The target is a metallopeptidase family protein from Desulfuromonadales.

Target sequence: MVKRRSFEERIEEVVSGLPEEYAGRLDNLVFIVEERPDAEKLAALGFDAPEELLGYYDGIPLTERTHDQVSYGPDRIYLFRRAIEEESKVSGLPLQRVIRETMWHEIAHYFGFSEEEMDPIEAQWLGGE

Starting minibinder: MKYKYLKFDDKEYPKVSKEEFEKLKNEFLDSGGVVLESQDYEDGIYRLRAMVDNKYFYIYYVE

Predicted starting complex, target first:
Amino acid sequence: MVKRRSFEERIEEVVSGLPEEYAGRLDNLVFIVEERPDAEKLAALGFDAPEELLGYYDGIPLTERTHDQVSYGPDRIYLFRRAIEEESKVSGLPLQRVIRETMWHEIAHYFGFSEEEMDPIEAQWLGGE
Amino acid sequence: MKYKYLKFDDKEYPKVSKEEFEKLKNEFLDSGGVVLESQDYEDGIYRLRAMVDNKYFYIYYVE
């Protein structure tokens, strides 16, 4: 009998599906699932509507950290459930794929990849190369 | 003391205090862990799932 996966279980599958060299580098990191971002956060980030923001990374990328920082508290990757689910509906893409692409983009920020590096690195993670 | 459990996605989450929730979260993160926190404002339920070495730890509190 096939059990329906929860949103949280789908997130766990994305983390487990990263190539081991990247999965093993995740450290002191919180994935935070929220229903939607508040209006003040949307405005501060330059978004007009909550469905435009599927996730965001809030932290100091690994490539930018120094030993003289006061604290490296946990980094946060926010995932907005309603926006992700709505994107799956309107695009026709499977929910798991929308979650994966959202998370991979934010995880790439955590690793310090530039926007120009996003498509190549995400293609590498998809292909196992 | 016996914890009350919330069942979600076939997992049973023991109920803890907010203080114990934060303490356990910080202990797990301090060990280099990765955690998943879900905030359900409609029901006031906060859930934690810890993801370290394929071991999962599940707790919740209600505000």
């Amino acid at each position: 009998m096939v059990k329906r996966r929860s949103f949280e279980e789908r997130i766990e599958e994305v983390v487990s599906g990263l190539p081991e060299e990247y999965a093993g580098r995740l450290d002191n990191l919180v994935f935070i699932v929220e229903e939607r971002p508040d209006a003040e956060k949307l405005a501060a980030l330059g978004f007009d509507a909550p469905e435009e923001l599927l996730g965001y990374y809030d932290g100091i990328p690994l490539t930018e950290r120094t030993h003289d920082q006061v604290s490296y508290g946990p980094d946060r990757i926010y995932l907005f459930r309603r926006a992700i689910e709505e994107e799956s509906k309107v695009s026709g893409l499977p929910l798991q794929r929308v979650i994966r692409e959202t998370m991979w983009h934010e995880i790439a920020h955590y690793f310090g990849f530039s926007e120009e590096e996003m498509d190549p690195i995400e293609a590498q993670w998809l292909g196992g190369e | 003391m016996k914890y009350k459990y919330l069942k979600f996605d076939d997992k049973e989450y023991p109920k803890v205090s907010k203080e114990e929730f934060e303490k356990l979260k910080n202990e797990f993160l301090d060990s280099g862990g990765v955690v998943l926190e879900s905030q359900d404002y409609e029901d006031g339920i906060y859930r934690l799932r810890a993801m370290v070495d394929n071991k999962y730890f599940y707790i919740y509190y209600v505000e």

All the structures and binding effects described here, however plausible, are predictions that have not been measured.

Round 1 makes four substitutions in the binder, K11→R + E37→A + S38→N + Y41→R. In its first strand, E37 makes backbone hydrogen bonds with target F31 and V33, and S38 hydrogen-bonds to target E8. Among the loop residues, Y41 grazes target E34 and K11 has no lasting contact. The combination is predicted to be severely damaging. The binder can no longer be placed reliably, and no single substitution can be blamed.

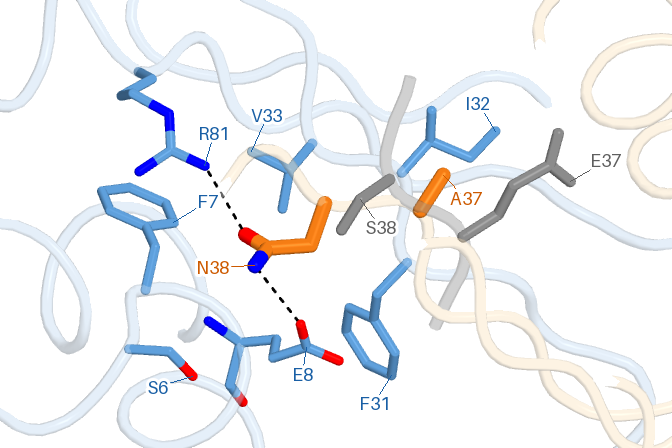
E37→A and S38→N near target E8, F31 and V33, with old side chains in gray, new ones in orange and target residues in blue. In every panel, a dashed line is a polar contact in that particular model; the description keeps to bonds found in a majority of the models.

Round 2 tries G33→P in the loop leading into that strand, where the glycine backbone hydrogen-bonds to target N28. Predicted affinity falls sharply, and the binding position becomes uncertain. Proline lacks an amide hydrogen and restricts the backbone, either of which could disrupt the approach to the strand.

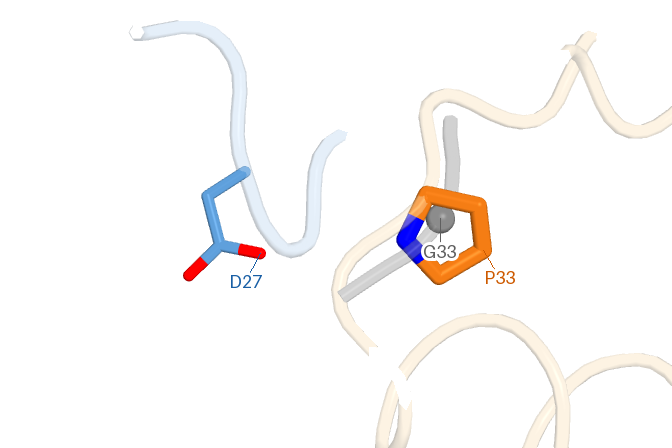
G33→P near target D27.

Round 3 changes the neighboring glycine with G32→K. This residue only brushes target L26, D27 and N28. The variant is predicted to bind worse, again without a dependable placement. The loop may need a backbone shape that comes most easily to glycine.

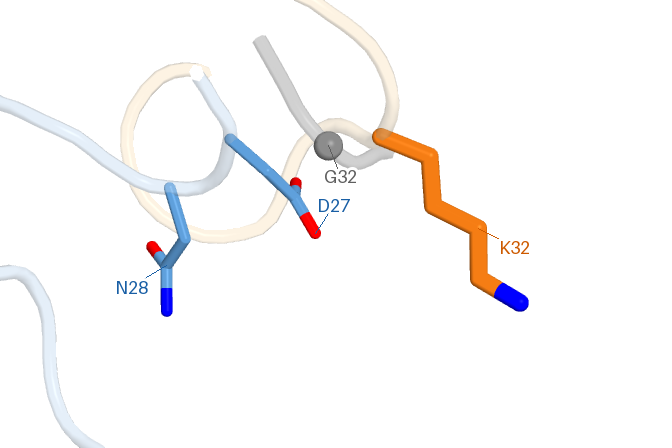
G32→K near target D27 and N28, overlaid on the parent's pose.

In round 4, Y56→R replaces a tyrosine on the binder's third strand that has no persistent contact with the target. The substitution is predicted to be beneficial, and this becomes the parent sequence. The arginine makes no stable contact either, but binder R49 shifts its packing from target E8 to E12, and binder M51 settles against target I11 and V15. The benefit may come from this repacking, or from adding positive charge near an acidic helix.

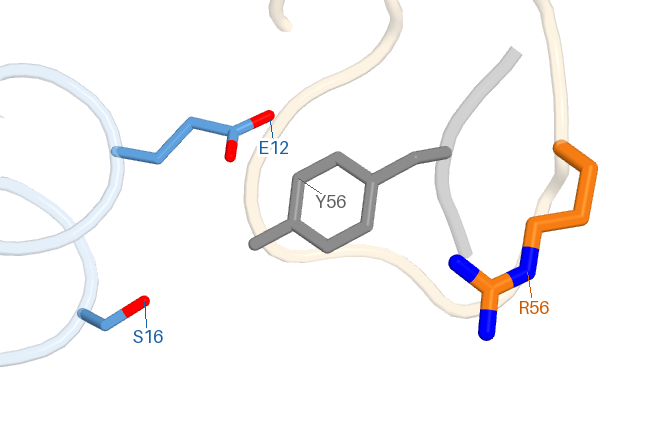
Y56→R near target E12 and S16.

Round 5 pairs D9→G + L36→F. The loop residue D9 hydrogen-bonds to target S6 and sits close to the like charges of E8 and E9, while L36 rests against target E8, I11 and F31. In the prediction, the pair scores below the parent sequence. Glycine gives up the aspartate's contacts, and phenylalanine reaches target E12 and V15 as binder M51 loses touch with I11 and E12. The ring may crowd its neighbor, though the lost hydrogen bond could matter as much.

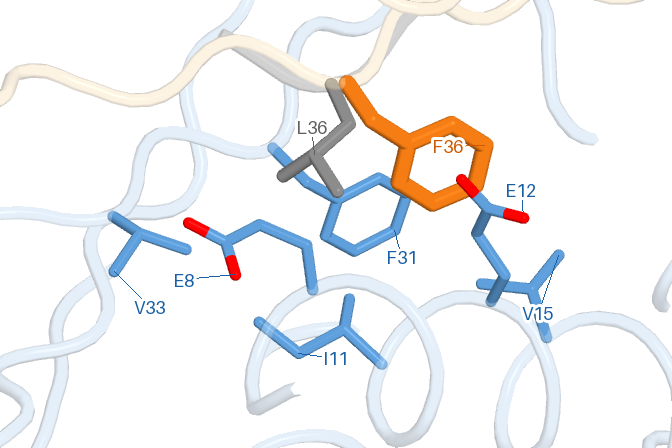
L36→F among target I11, E12, V15 and F31.

Round 6 tests F8→Y, at a binder loop residue that leans on target E8. The change is predicted to be neutral and is not kept. Tyrosine preserves the packing and adds a hydrogen bond to E8, which perhaps gains little over the bonds both groups could make with water.

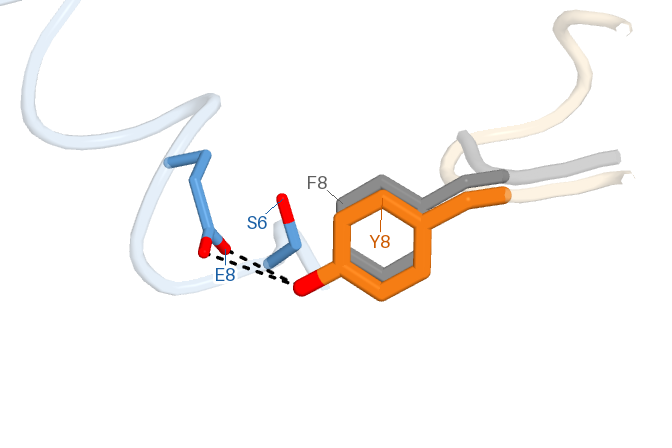
F8→Y beside target S6 and E8.

Round 7 brings Y41→K. In the current parent, this tyrosine lies against target E34 and E35 and hydrogen-bonds to the E35 backbone. Predicted affinity rises, so the lysine is carried forward. It forms a salt bridge with target E34, while binder G32 gains a backbone hydrogen bond to target N28 and binder Q39 packs against target I32. A flexible, positive side chain probably suits this acidic patch better than an aromatic ring.

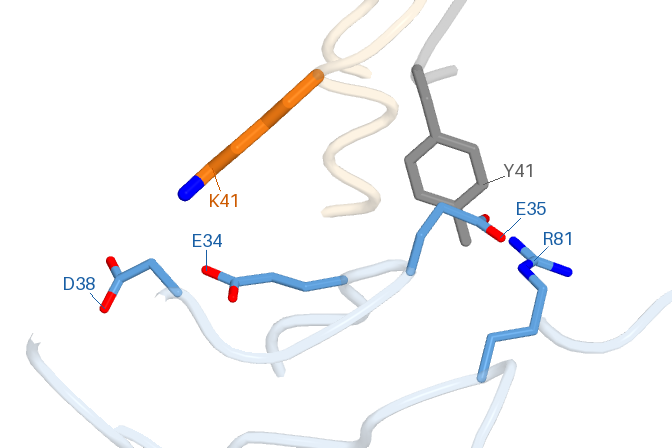
Y41→K near target E34, E35 and D38.

Round 8 makes Q39→V in the first strand, where glutamine touches target I32 and E34 and pairs its backbone with V33. The substitution is predicted to be tolerated, with no real gain, and the parent sequence stays. Valine loses the I32 contact but keeps the rest, suggesting that the backbone does most of the work here.

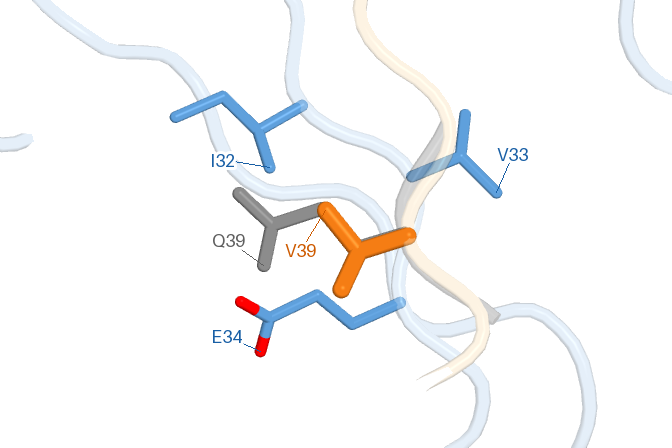
Q39→V alongside target I32, V33 and E34.

Round 9 puts two aromatics into the same strand with V35→Y + E37→W. Both original residues make backbone hydrogen bonds to the target's strand, V35 with L29 and F31, and E37 with F31 and V33. V35 also packs against target V30. This variant is predicted to bind far worse, with no trustworthy binding mode. The large rings may obstruct strand pairing, although their effects cannot be separated.

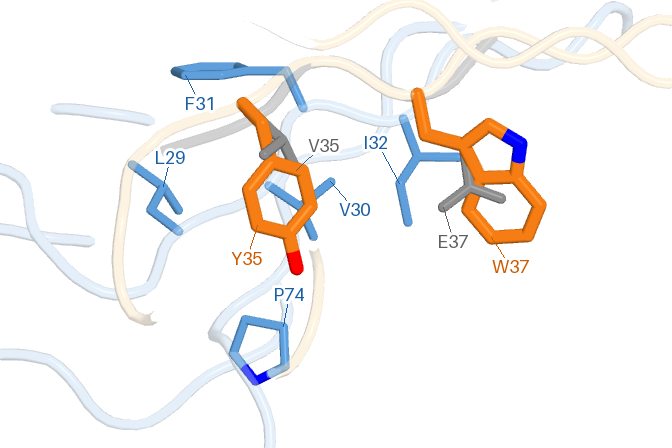
V35→Y and E37→W near target V30, F31 and I32.

Round 10 tries E37→I alone, at the glutamate whose backbone pairs with target F31 and V33. It is predicted to be deleterious. Isoleucine keeps those bonds and adds contact with target V30, but the binder shifts and its D9 loses target S6 and E9. Isoleucine normally favors strands, so the cost may lie in how it repositions the rest of the interface.

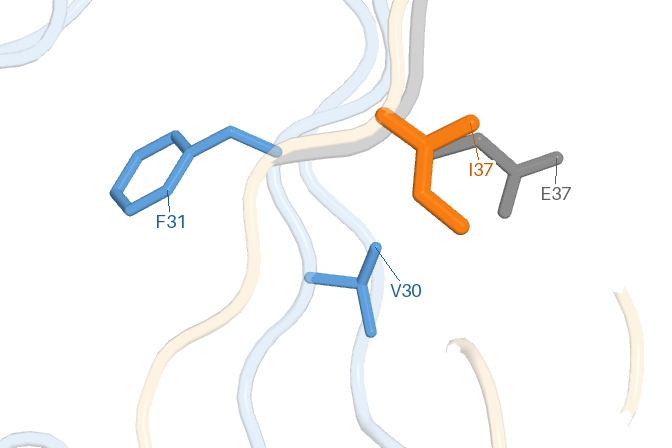
E37→I beside target V30 and F31.

Round 11 moves one residue along with S38→E, replacing the serine that touches and hydrogen-bonds to target E8. Predicted affinity falls. The glutamate packs against target V33 and forms a salt bridge with R81, but it also lands near the negative charges of E8 and E35. Trading a hydrogen bond for that repulsion probably outweighs the new ion pair.

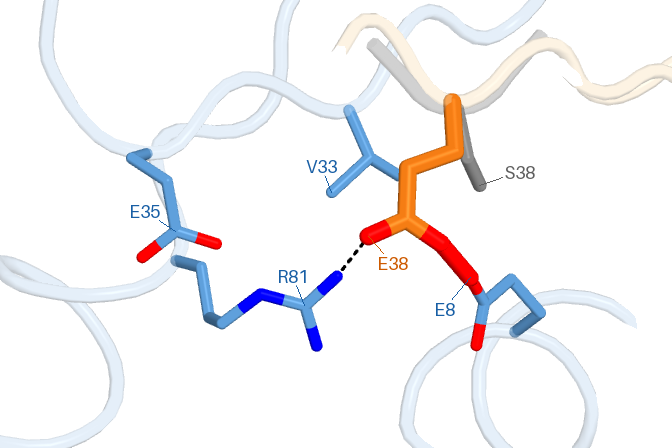
S38→E among target E8, V33, E35 and R81.

Round 12 combines F8→Y + K25→R + V34→M + S38→T. Beforehand, F8 leans on target E8 and S38 hydrogen-bonds to it, V34 contacts target L26, L29 and F31, and the helix residue K25 has no regular partner. The set is predicted to be advantageous and becomes the parent sequence.

Y8 and T38 both hydrogen-bond to target E8, and T38 also packs against V33. M34 keeps target F31 but trades L26 and L29 for E12 and V15 on the helix. R25 sits near target R76, a like charge with no obvious benefit. Since F8→Y was neutral alone, the methionine's reach and the threonine's extra methyl are plausible contributors, but neither is isolated.

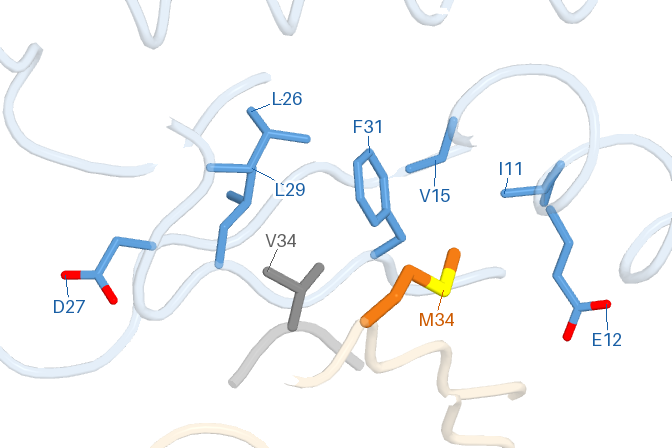
V34→M near target E12, V15, L26, L29 and F31.

Round 13 introduces L29→V + E37→R + R47→F + R49→W. Binder L29, on the helix, rests against target N28, V30 and P74, and E37 now touches V30 as well as pairing with the target's strand. On the binder's second strand, R47 and R49 form salt bridges with target E8 and E12, respectively. The prediction scores far below the parent and leaves the binder's position unresolved. Removing both arginines opposite an acidic helix is a likely cost, though the other substitutions may contribute.

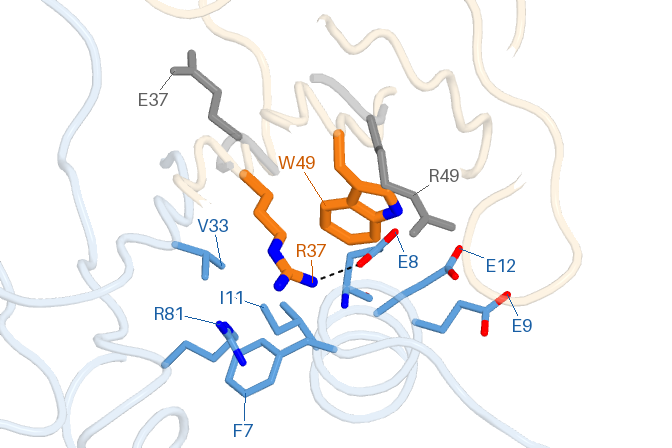
E37→R and R49→W near target E8, E12, V33 and R81.

Round 14 joins M1→S + Q39→V. The binder's first residue has no sustained target contact, while Q39 touches target I32 and pairs with the V33 backbone. The variant is predicted to bind better, and both substitutions are kept. Serine makes no lasting contact, and valine retains only the backbone pairing. Q39→V was neutral in an earlier parent, and the contacts do not explain this gain.

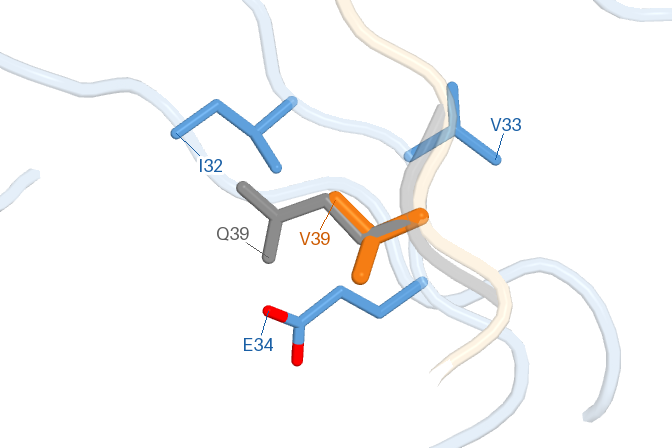
Q39→V next to target I32, V33 and E34.

Round 15 tests V35→M, at the valine that packs against target V30 and pairs with the F31 backbone. Predicted affinity drops steeply. Methionine keeps both interactions, and the only contact lost is between binder E37 and target V30, which seems too little to account for the drop. Compact, beta-branched valine may hold the strand in shape better than a long, flexible side chain.

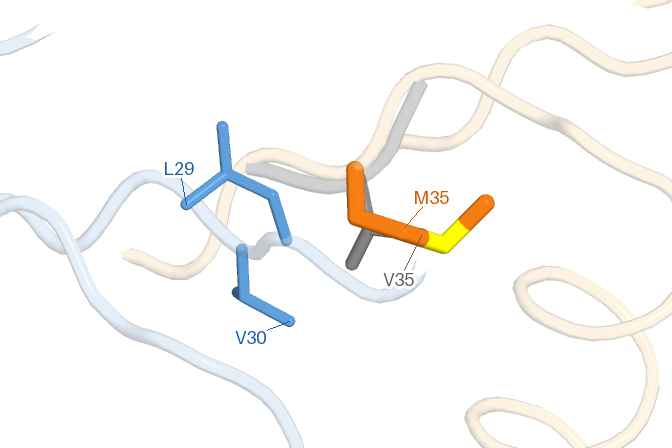
V35→M beside target L29 and V30.

Round 16 makes L29→W + V35→K + K41→S + E42→N. Binder L29 and V35 both contact target V30, with the leucine also touching N28 and P74. K41 forms salt bridges with target E34 and D38, and E42 lightly touches R36. Together the changes are predicted to be strongly deleterious, and no convincing complex emerges. Altered packing around V30 and the loss of the lysine's charge are both reasonable suspects.

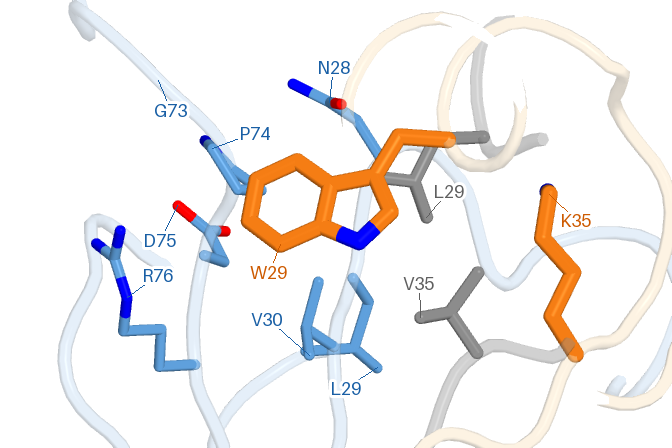
L29→W and V35→K near target N28, V30 and P74, overlaid on the parent's pose.

Round 17 tries E37→I + T38→S + V39→Q + D53→N. E37 and V39 pair with the target's strand, T38 hydrogen-bonds to target E8 and touches V33, and D53 has no consistent contact. The design is predicted to bind much worse. The substituted strand residues keep their hydrogen bonds, but the binder shifts, so its L29 loses target N28 and P74 and its M34 loses E12. E37→I also shifted the pose when tested alone, so it may be partly responsible.

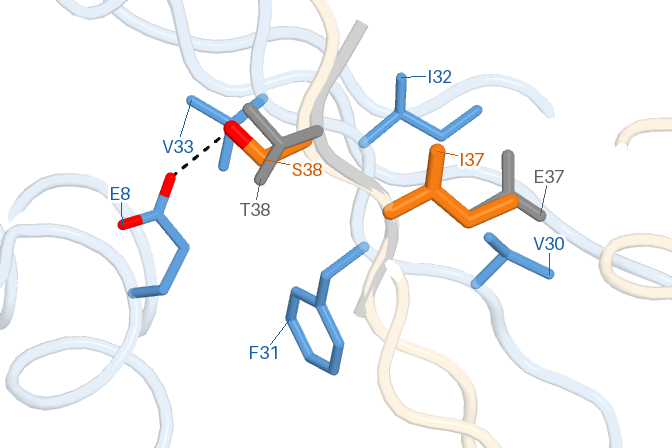
E37→I and T38→S near target E8, V30, F31 and V33.

Round 18 changes the binder's C-terminus with E63→Q, at a residue with no enduring target contact. The effect is predicted to be neutral, and the parent sequence is unchanged. Glutamine makes no contact either, so this charge probably lies too far away to matter.

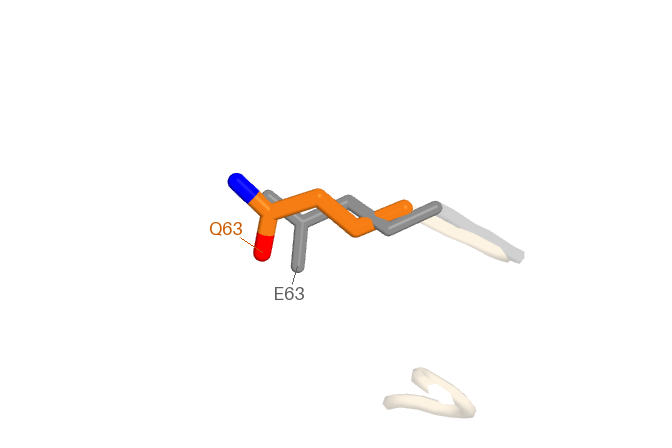
E63→Q, with no target residue close enough to be drawn.

The best design is the one from round 14, carrying M1→S + F8→Y + K25→R + V34→M + S38→T + Q39→V + Y41→K + Y56→R. It is predicted to bind far better than the starting minibinder, with a confidently modelled interface.

Final sequence: SKYKYLKYDDKEYPKVSKEEFEKLRNEFLDSGGMVLETVDKEDGIYRLRAMVDNKRFYIYYVE

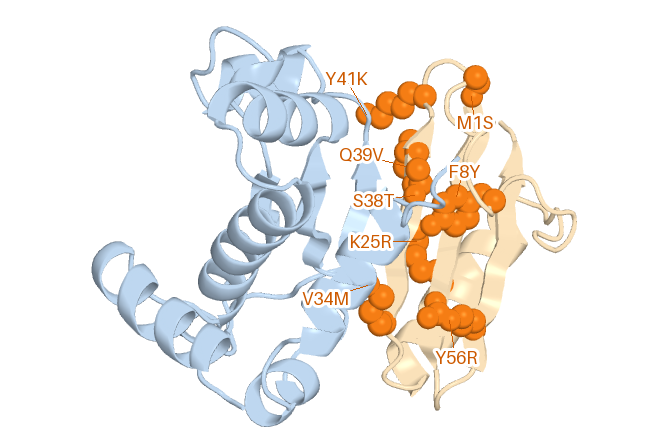
The final complex, with the target in pale blue, the binder in pale orange and side chains that differ from the start as orange spheres.

For this target, the predictions favor a binder strand whose backbone at positions 35, 37 and 39 pairs with target F31 and V33. They prefer compact valine at 35 and the original glutamate at 37, while 39 accepts valine or glutamine. Hydrophobic side chains flank the pairing, with binder L29 against target V30 and P74, and binder M34 and L36 covering target I11, V15 and F31.

Around that core, the predictions favor partners for the target's acidic residues. A small hydroxyl side chain at binder position 38 hydrogen-bonds to target E8, as does binder Y8. In the final model, binder R47 forms a salt bridge with target E8, R49 and R56 with E12, and K41 with E34 and D38.

The changes to avoid, by these predictions, are replacing the glycines at binder positions 32 and 33, lengthening the side chain at 35, and putting isoleucine at 37 or a negative charge at 38. Adding aromatics to the pairing strand and removing the positive residues also fare poorly, although these were tested only alongside other substitutions.